# Substitutions in a nanobody against a Rhodobacterales nucleotidyltransferase domain protein

The target was a nucleotidyltransferase domain protein from Rhodobacterales.

Target sequence: MQLQADKAKEMKMVSKGAELRAQHADLDRLVVLCQSELSAVQVWLFGSRARGDHHANSDFDILAILPDDAPDAAEDPITVFLLRRRSGLHADLLVARLTDFEGARDTVNTISFIVHREGVRLDV

Starting nanobody, numbered sequentially: EVQLLESGGGLVQPGGSLRLSCAASGFPFELYIMSWVRQAPGKGPEWVSGILWLGHSTYYADSVKGRFTISRDNSKNTLYLQMNSLRAEDTAVYYCARPSTIYLIGDPKYRGQGTLVTVSS

Structure prediction before any mutation:
């Protein structure tokens, strides 16, 4: 069987995020909802499931990155809570605007610091 | 209007324990992430711990991990911080906060008056 070098590289580089979405339909559904309903430009997994030290019943910790011009409604805690419930995933979903997310990249003890170092991209 | 009232601070020897409480009112507590922030004399605010609204996902600054435990009781609108193995460098005013950004230190108008913890031998 012959695999083209570019396809083999692409298959070998299939992200951990893509594998997790294939394994968890509700995670995939949440990512799609973040993209379609919040216009998320990035979606990240962090916490124990990103590190690999989770238990089977551990929650998913998700950060959706919004464009800076996203409406205030996209940050409304009720909107974010209901979107998570519609996915069916046992998750805690956070949102942040891109400039805030990148601006806190090196600020110790922020979610941005944690996600930039241990996070798994779910949107690529 | 949002109100957050911290209590439980005091003077304690190194190695001691304290339990902080934060009574929340004026908002649907269960729909918000919550955090503890501390400010030592002459220093800027430092995030200590955060807890997501399910109460199962908790996060800690490296300086307190393994010693402090954050928890919440959504039925009582109360946030807690159990502090064990206290050290002199834990001396600070501790604030309960409802963060508005991923910084987890919160907007100043969404934090309480604070409760002083002094760790001194």
């Amino acid at each position: 069987m012959q695999l083209q070098a570019d396809k083999a590289k692409e298959m070998k580089m299939v992200s951990k995020g893509a594998e997790l979405r294939a394994q968890h339909a509700d995670l995939d559904r949440l990512v799609v909802l973040c993209q379609s309903e919040l216009s998320a430009v990035q979606v990240w997994l962090f916490g124990s499931r990103a590190r690999g030290d989770h238990h089977a019943n551990s929650d998913f910790d998700i950060l959706a990155i919004l464009p800076d011009d996203a409406p205030d409604a996209a940050e409304d805690p009720i909107t974010v809570f209901l979107l998570r419930r519609r996915s069916g995933l046992h998750a805690d979903l956070l949102v942040a605007r891109l400039t805030d997310f990148e601006g806190a990249r090196d600020t110790v003890n922020t979610i941005s610091f944690i996600v930039h170092r241990e996070g798994v991209r779910l949107d690529v | 209007e949002v109100q957050l009232l911290e209590s439980g601070g005091g003077l304690v020897q190194p190695g001691g324990s304290l339990r902080l409480s934060c009574a929340a009112s004026g908002f649907p507590f269960e729909l918000y992430i919550m955090s503890w922030v501390r400010q030592a004399p002459g220093k800027g605010p430092e995030w200590v711990s955060g807890i997501l609204w399910l109460g199962h996902s908790t996060y800690y600054a490296d300086s307190v991990k393994g010693r402090f435990t954050i928890s919440r009781d959504n039925s009582k609108n109360t946030l807690y911080l159990q502090m064990n193995s206290l050290r002199a460098e834990d001396t600070a005013v501790y604030y309960c906060a409802r963060p508005s950004t991923i910084y987890l230190i919160g907007d100043p108008k969404y934090r309480g008056q604070g409760t002083l913890v002094t760790v001194s031998s």

All structures and outcomes were predicted computationally, not measured by experiment.

## The CDR2 and CDR3 loops

The first mutant combined S57I and I102L. Binder Ser57 had hydrogen-bonded to target Asp61, while Ile102 had rested against target Ala96 and Asp100 and shared a backbone hydrogen bond with target Ile111. The calculation disfavored the pair. No reliable pose emerged, so the cause was uncertain, although isoleucine could not have replaced the serine's hydrogen bond.

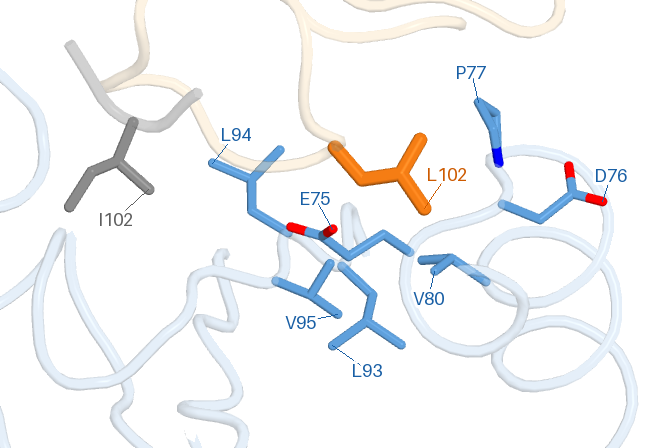
I102L (old side chain gray, new orange) overlaid on the earlier pose, with target residues in blue, including Pro77, Leu94 and Val95. Dashes in these pictures mark polar contacts in a single prediction; only those that persist from model to model count as bonds in the text.

L54T and I102P changed the same isoleucine along with binder Leu54, which had touched target Asp59 and Asp92 and bonded to the latter through its backbone. Predicted affinity fell. Again the binder could not be placed with confidence. Proline lacks an amide hydrogen and may have disturbed the backbone pairing, but the two effects were not separated.

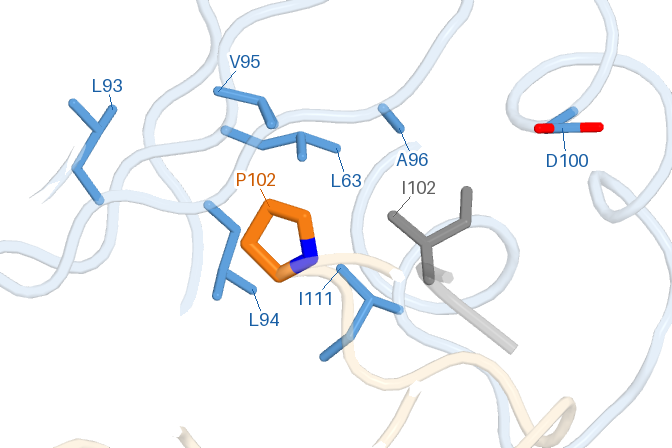
I102P overlaid on the earlier pose, near target Ala96, Asp100 and Ile111.

H56N replaced a CDR2 histidine that only grazed target Asp59. It gave a predicted gain and was carried forward. Asn56 made equally marginal contact, leaving the gain unexplained.

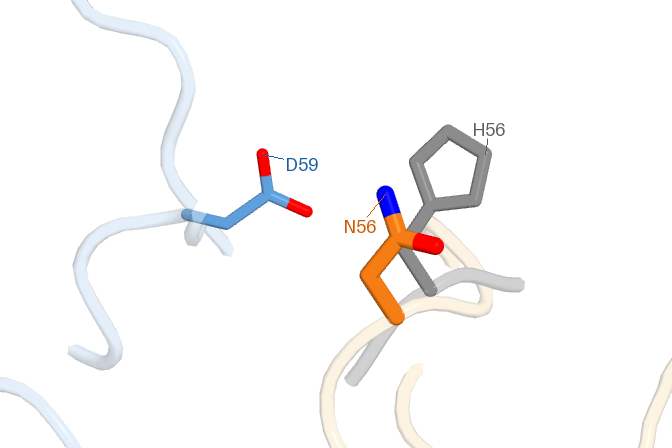
H56N beside target Asp59.

W53A and L104M came next. Binder Trp53 had lain along target Asp92, Leu93 and Leu94, and Leu104 along target Asn109, Thr110 and Ile111, with a backbone hydrogen bond to Asn109. Predicted affinity rose sharply, and both substitutions were kept. The Ala53 backbone bonded to target Asp92, Met104 touched target Ile111, and binder Thr101 gained a hydrogen bond to the backbone of target Val95. Removing the bulky indole may have let the loops settle against this strand, although neither substitution was tested alone.

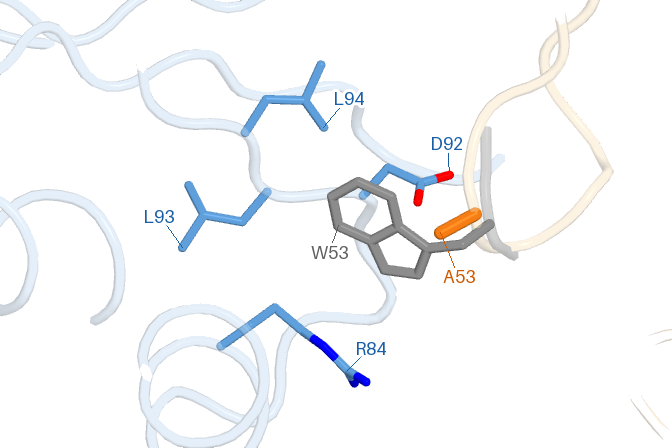
W53A with target Arg84, Asp92, Leu93 and Leu94.

## Nonpolar contacts across the CDRs

L31F and I102Y altered binder Leu31, which had contacted target Pro77, Ile78 and Phe81, and binder Ile102, then seated against target Ala96, Phe101 and Ser112. The result was a predicted loss relative to the best design so far. Phe31 lost target Pro77, and Tyr102 kept its backbone bond but lost target Phe101 and Ser112, while binder Pro28 reached target Ile78. Either ring may have been too large for its site.

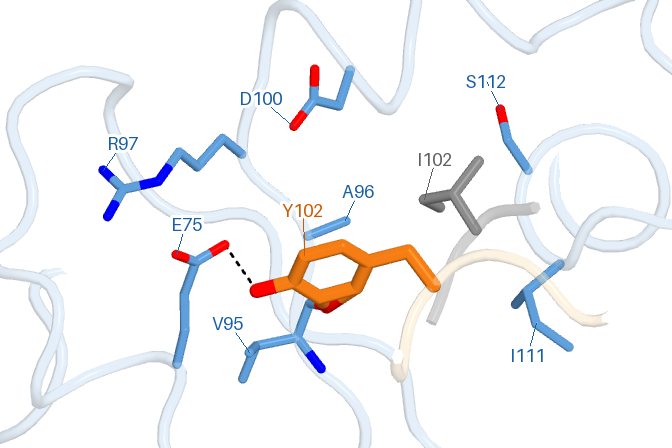
I102Y among target Ala96, Asp100, Ile111 and Ser112.

L52I was paired with Y103A. Binder Leu52 had met target Phe46, Asp61 and Asp92, and Tyr103 had covered target Ala104 and Thr110. This mutant was strongly disfavored by the calculation. Ile52 retained only target Asp92, Ala103 scarcely reached target Thr110, and binder Leu54 and Ile102 also lost contacts. Altered branching, removal of the ring, or both probably loosened the surrounding packing.

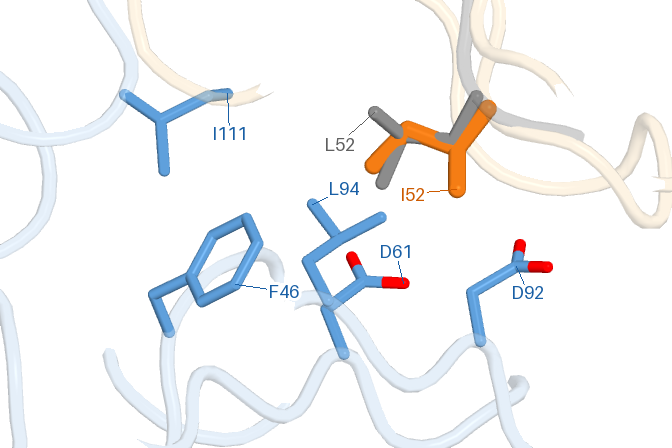
L52I with target Phe46, Asp61 and Asp92.

Y59F and T101V each removed a hydroxyl. Binder Tyr59 had leaned on target Ile114, while Thr101 had touched target Leu94 and bonded to the Val95 backbone. The calculation favored this mutant, which became the best design so far. Phe59 and Val101 kept the nonpolar contacts without the threonine's hydrogen bond. A lower cost of burying polar groups, at either position, was a plausible reason.

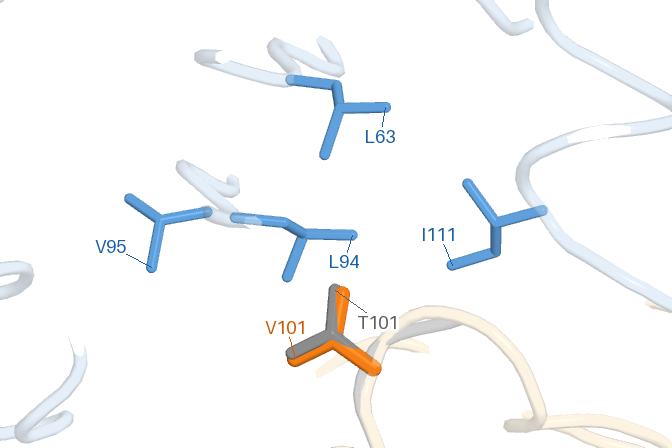
T101V with target Leu63, Leu94, Val95 and Ile111.

## CDR2 beside target Asp61

S57N enlarged the binder serine that hydrogen-bonded to target Asp61. Predicted affinity declined. Asn57 still made the bond, but binder Leu52 lost contact with that aspartate, suggesting that the longer side chain disturbed the local fit.

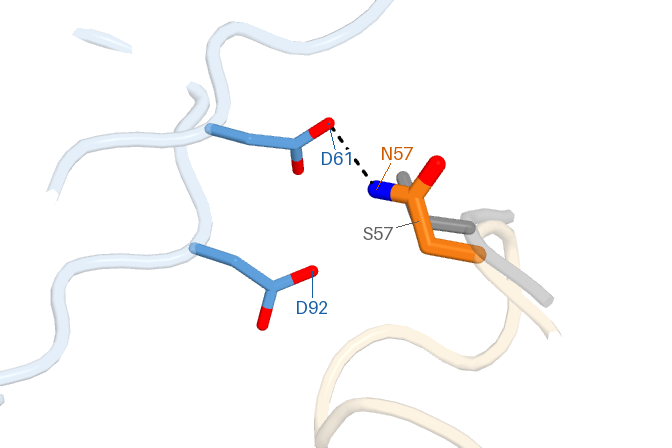
S57N near target Asp61 and Asp92.

S57Y replaced the same serine and came with G106Q, at a CDR3 position lacking a stable target contact. The pair was disfavored by the calculation. Tyr57 lay against target Phe46, Gly47 and Asp61 without the hydrogen bond, and Gln106 found no steady partner. Despite added packing elsewhere, binder Leu52 again lost target Asp61, and Tyr103 lost target Thr110. This was consistent with a preference for a small polar residue at position 57.

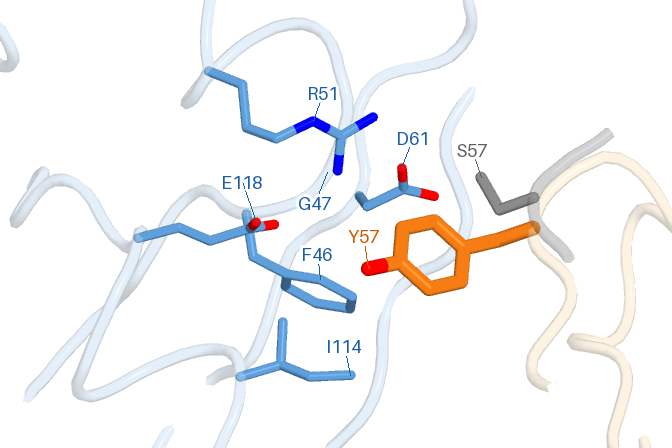
S57Y with target Phe46, Gly47 and Asp61.

## CDR3 and the neighboring loops

V101Q and M104N put amides where the binder had touched target Leu94 and Ile111, respectively. A large predicted loss followed. Neither new residue held a steady contact, the pose shifted, and binder Leu31, Leu52 and Ile102 each lost some packing. Polar side chains were probably ill suited to this hydrophobic surface, though their separate contributions were unknown.

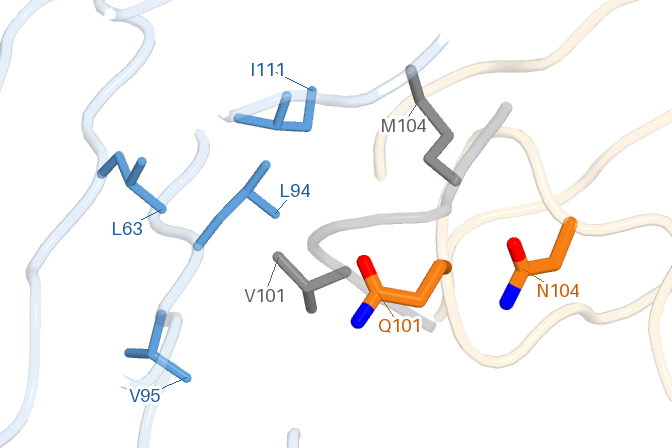
V101Q and M104N with target Leu63, Leu94, Val95 and Ile111.

L31W enlarged the CDR1 leucine lying against target Pro77, Ile78 and Phe81. The calculation disfavored it. Trp31 touched the same residues and binder Phe59 gained target Ile111, so the contacts did not explain the loss.

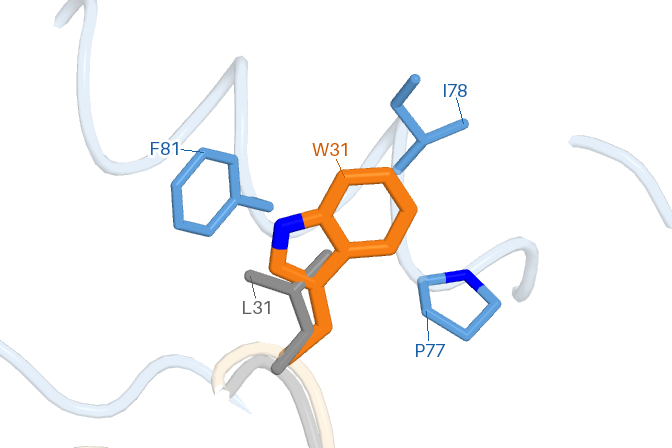
L31W against target Pro77, Ile78 and Phe81.

I102D introduced a charge where binder Ile102 had contacted target Ala96, Asp100, Phe101 and Ser112. Predicted affinity dropped. Asp102 kept the backbone pairing and added hydrogen bonds to target Ile111 and Ser112, but gave up the packing. Those bonds probably did not repay the cost of burying a carboxylate near target Asp100.

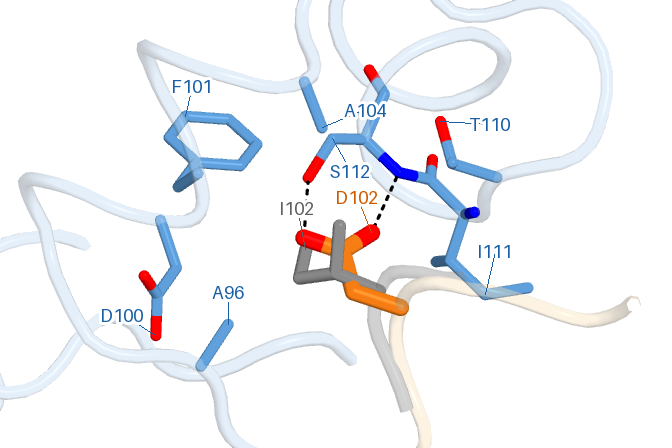
I102D among target Ala96, Asp100, Phe101, Ile111 and Ser112.

The reversion N56H was combined with Y103D. Binder Asn56 by then hydrogen-bonded to target Asp59, and Tyr103 rested on target Ala104 and Thr110. Predicted affinity was essentially unchanged, and the pair was not adopted. His56 preserved the bond, whereas Asp103 had no lasting contact. Binder Ile102 lost some packing, and its backbone bond to target Ile111 passed to binder Val101, a rearrangement that may have offset the losses.

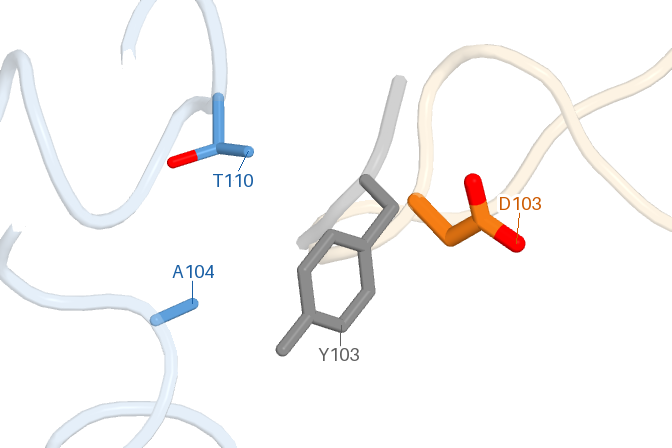
Y103D beside target Ala104 and Thr110.

A53R and I105T changed binder Ala53, whose backbone bonded to target Asp92, and binder Ile105, which had no steady partner. The outcome was a predicted loss. Arg53 kept that bond, formed a salt bridge with target Asp92 and bonded to the backbone of target Ala91, but also approached target Arg84. Charge repulsion or renewed bulk may have outweighed the additions, although Thr105, still without steady contact, could have contributed.

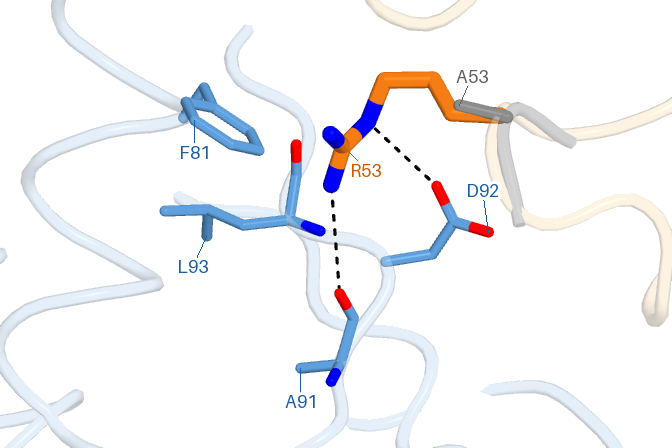
A53R with target Phe81, Ala91, Asp92 and Leu93.

V101F and Y103L replaced the binder valine on target Leu94 and the tyrosine on target Ala104 and Thr110. Predicted affinity fell. Binder Phe101 made no stable contact, Leu103 only brushed target Thr110, and Ile102 lost its backbone bond and part of its packing. The larger residue at position 101 may have displaced the loop, but its effect was not isolated.

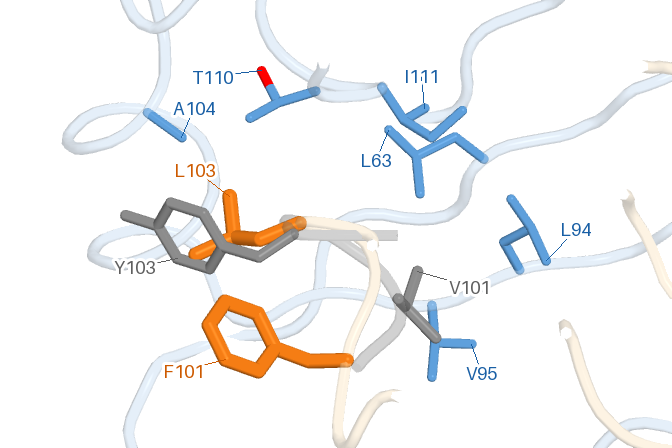
V101F and Y103L with target Leu94, Ala104, Thr110 and Ile111.

I105L exchanged a CDR3 residue that made no persistent target contact. The calculation was indifferent, and the best design so far was retained. Leu105 likewise did not engage the target, which probably explained the neutral result.

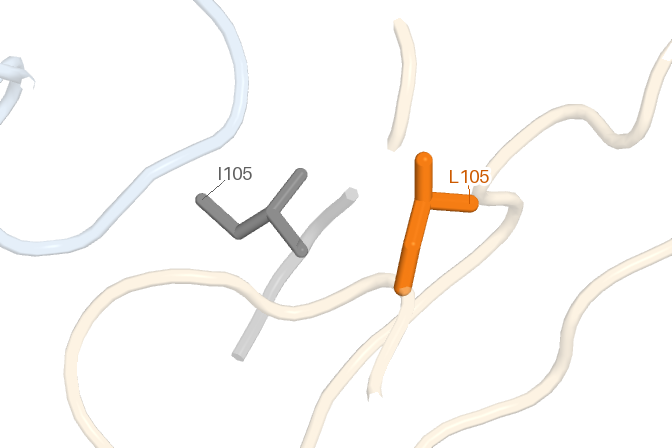
I105L with the earlier binder overlaid on the new pose and no target residue close enough to draw.

## The whole interface

The best design overall carried W53A, H56N, Y59F, T101V and L104M. It showed a large predicted gain over the start, with a confidently modelled interface.

Final sequence: EVQLLESGGGLVQPGGSLRLSCAASGFPFELYIMSWVRQAPGKGPEWVSGILALGNSTFYADSVKGRFTISRDNSKNTLYLQMNSLRAEDTAVYYCARPSVIYMIGDPKYRGQGTLVTVSS

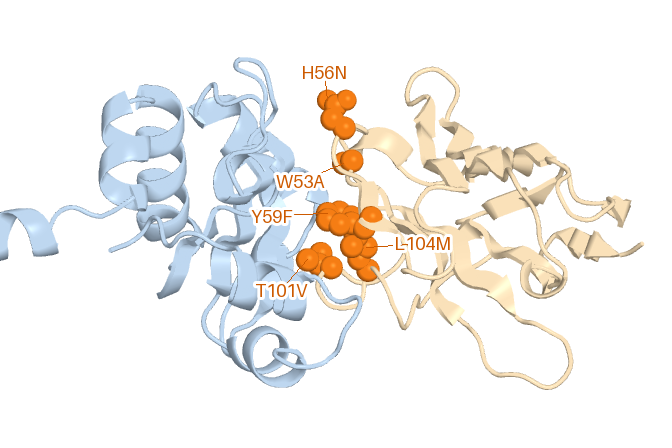
The final complex, with the target pale blue, the binder pale orange and the substituted side chains as orange spheres.

The predictions favored a compact CDR2 against the target's aspartates. Binder Ala53 and Leu54 offered backbone hydrogen bonds to target Asp92, Asn56 bonded to target Asp59, and the small Ser57 bonded to target Asp61, with Leu52 packed alongside.

Elsewhere they favored nonpolar side chains of matching size: Leu31 on target Pro77, Ile78 and Phe81, Phe59 on target Ile114, Val101 on target Leu94, and Met104 on target Ile111. Binder Ile102 combined packing around target Ala96 with a backbone bond to target Ile111, and every mutant replacing it was disfavored. Binder Tyr103 added packing but was dispensable in one combination, and position 105 tolerated leucine.

The calculations argued against greater bulk at binder positions 31, 53, 57 and 101, and against amides at 101 and 104 or a negative charge at 102, although several of these inferences rested on paired substitutions. Extra hydrogen bonds or a salt bridge did not ensure a predicted gain.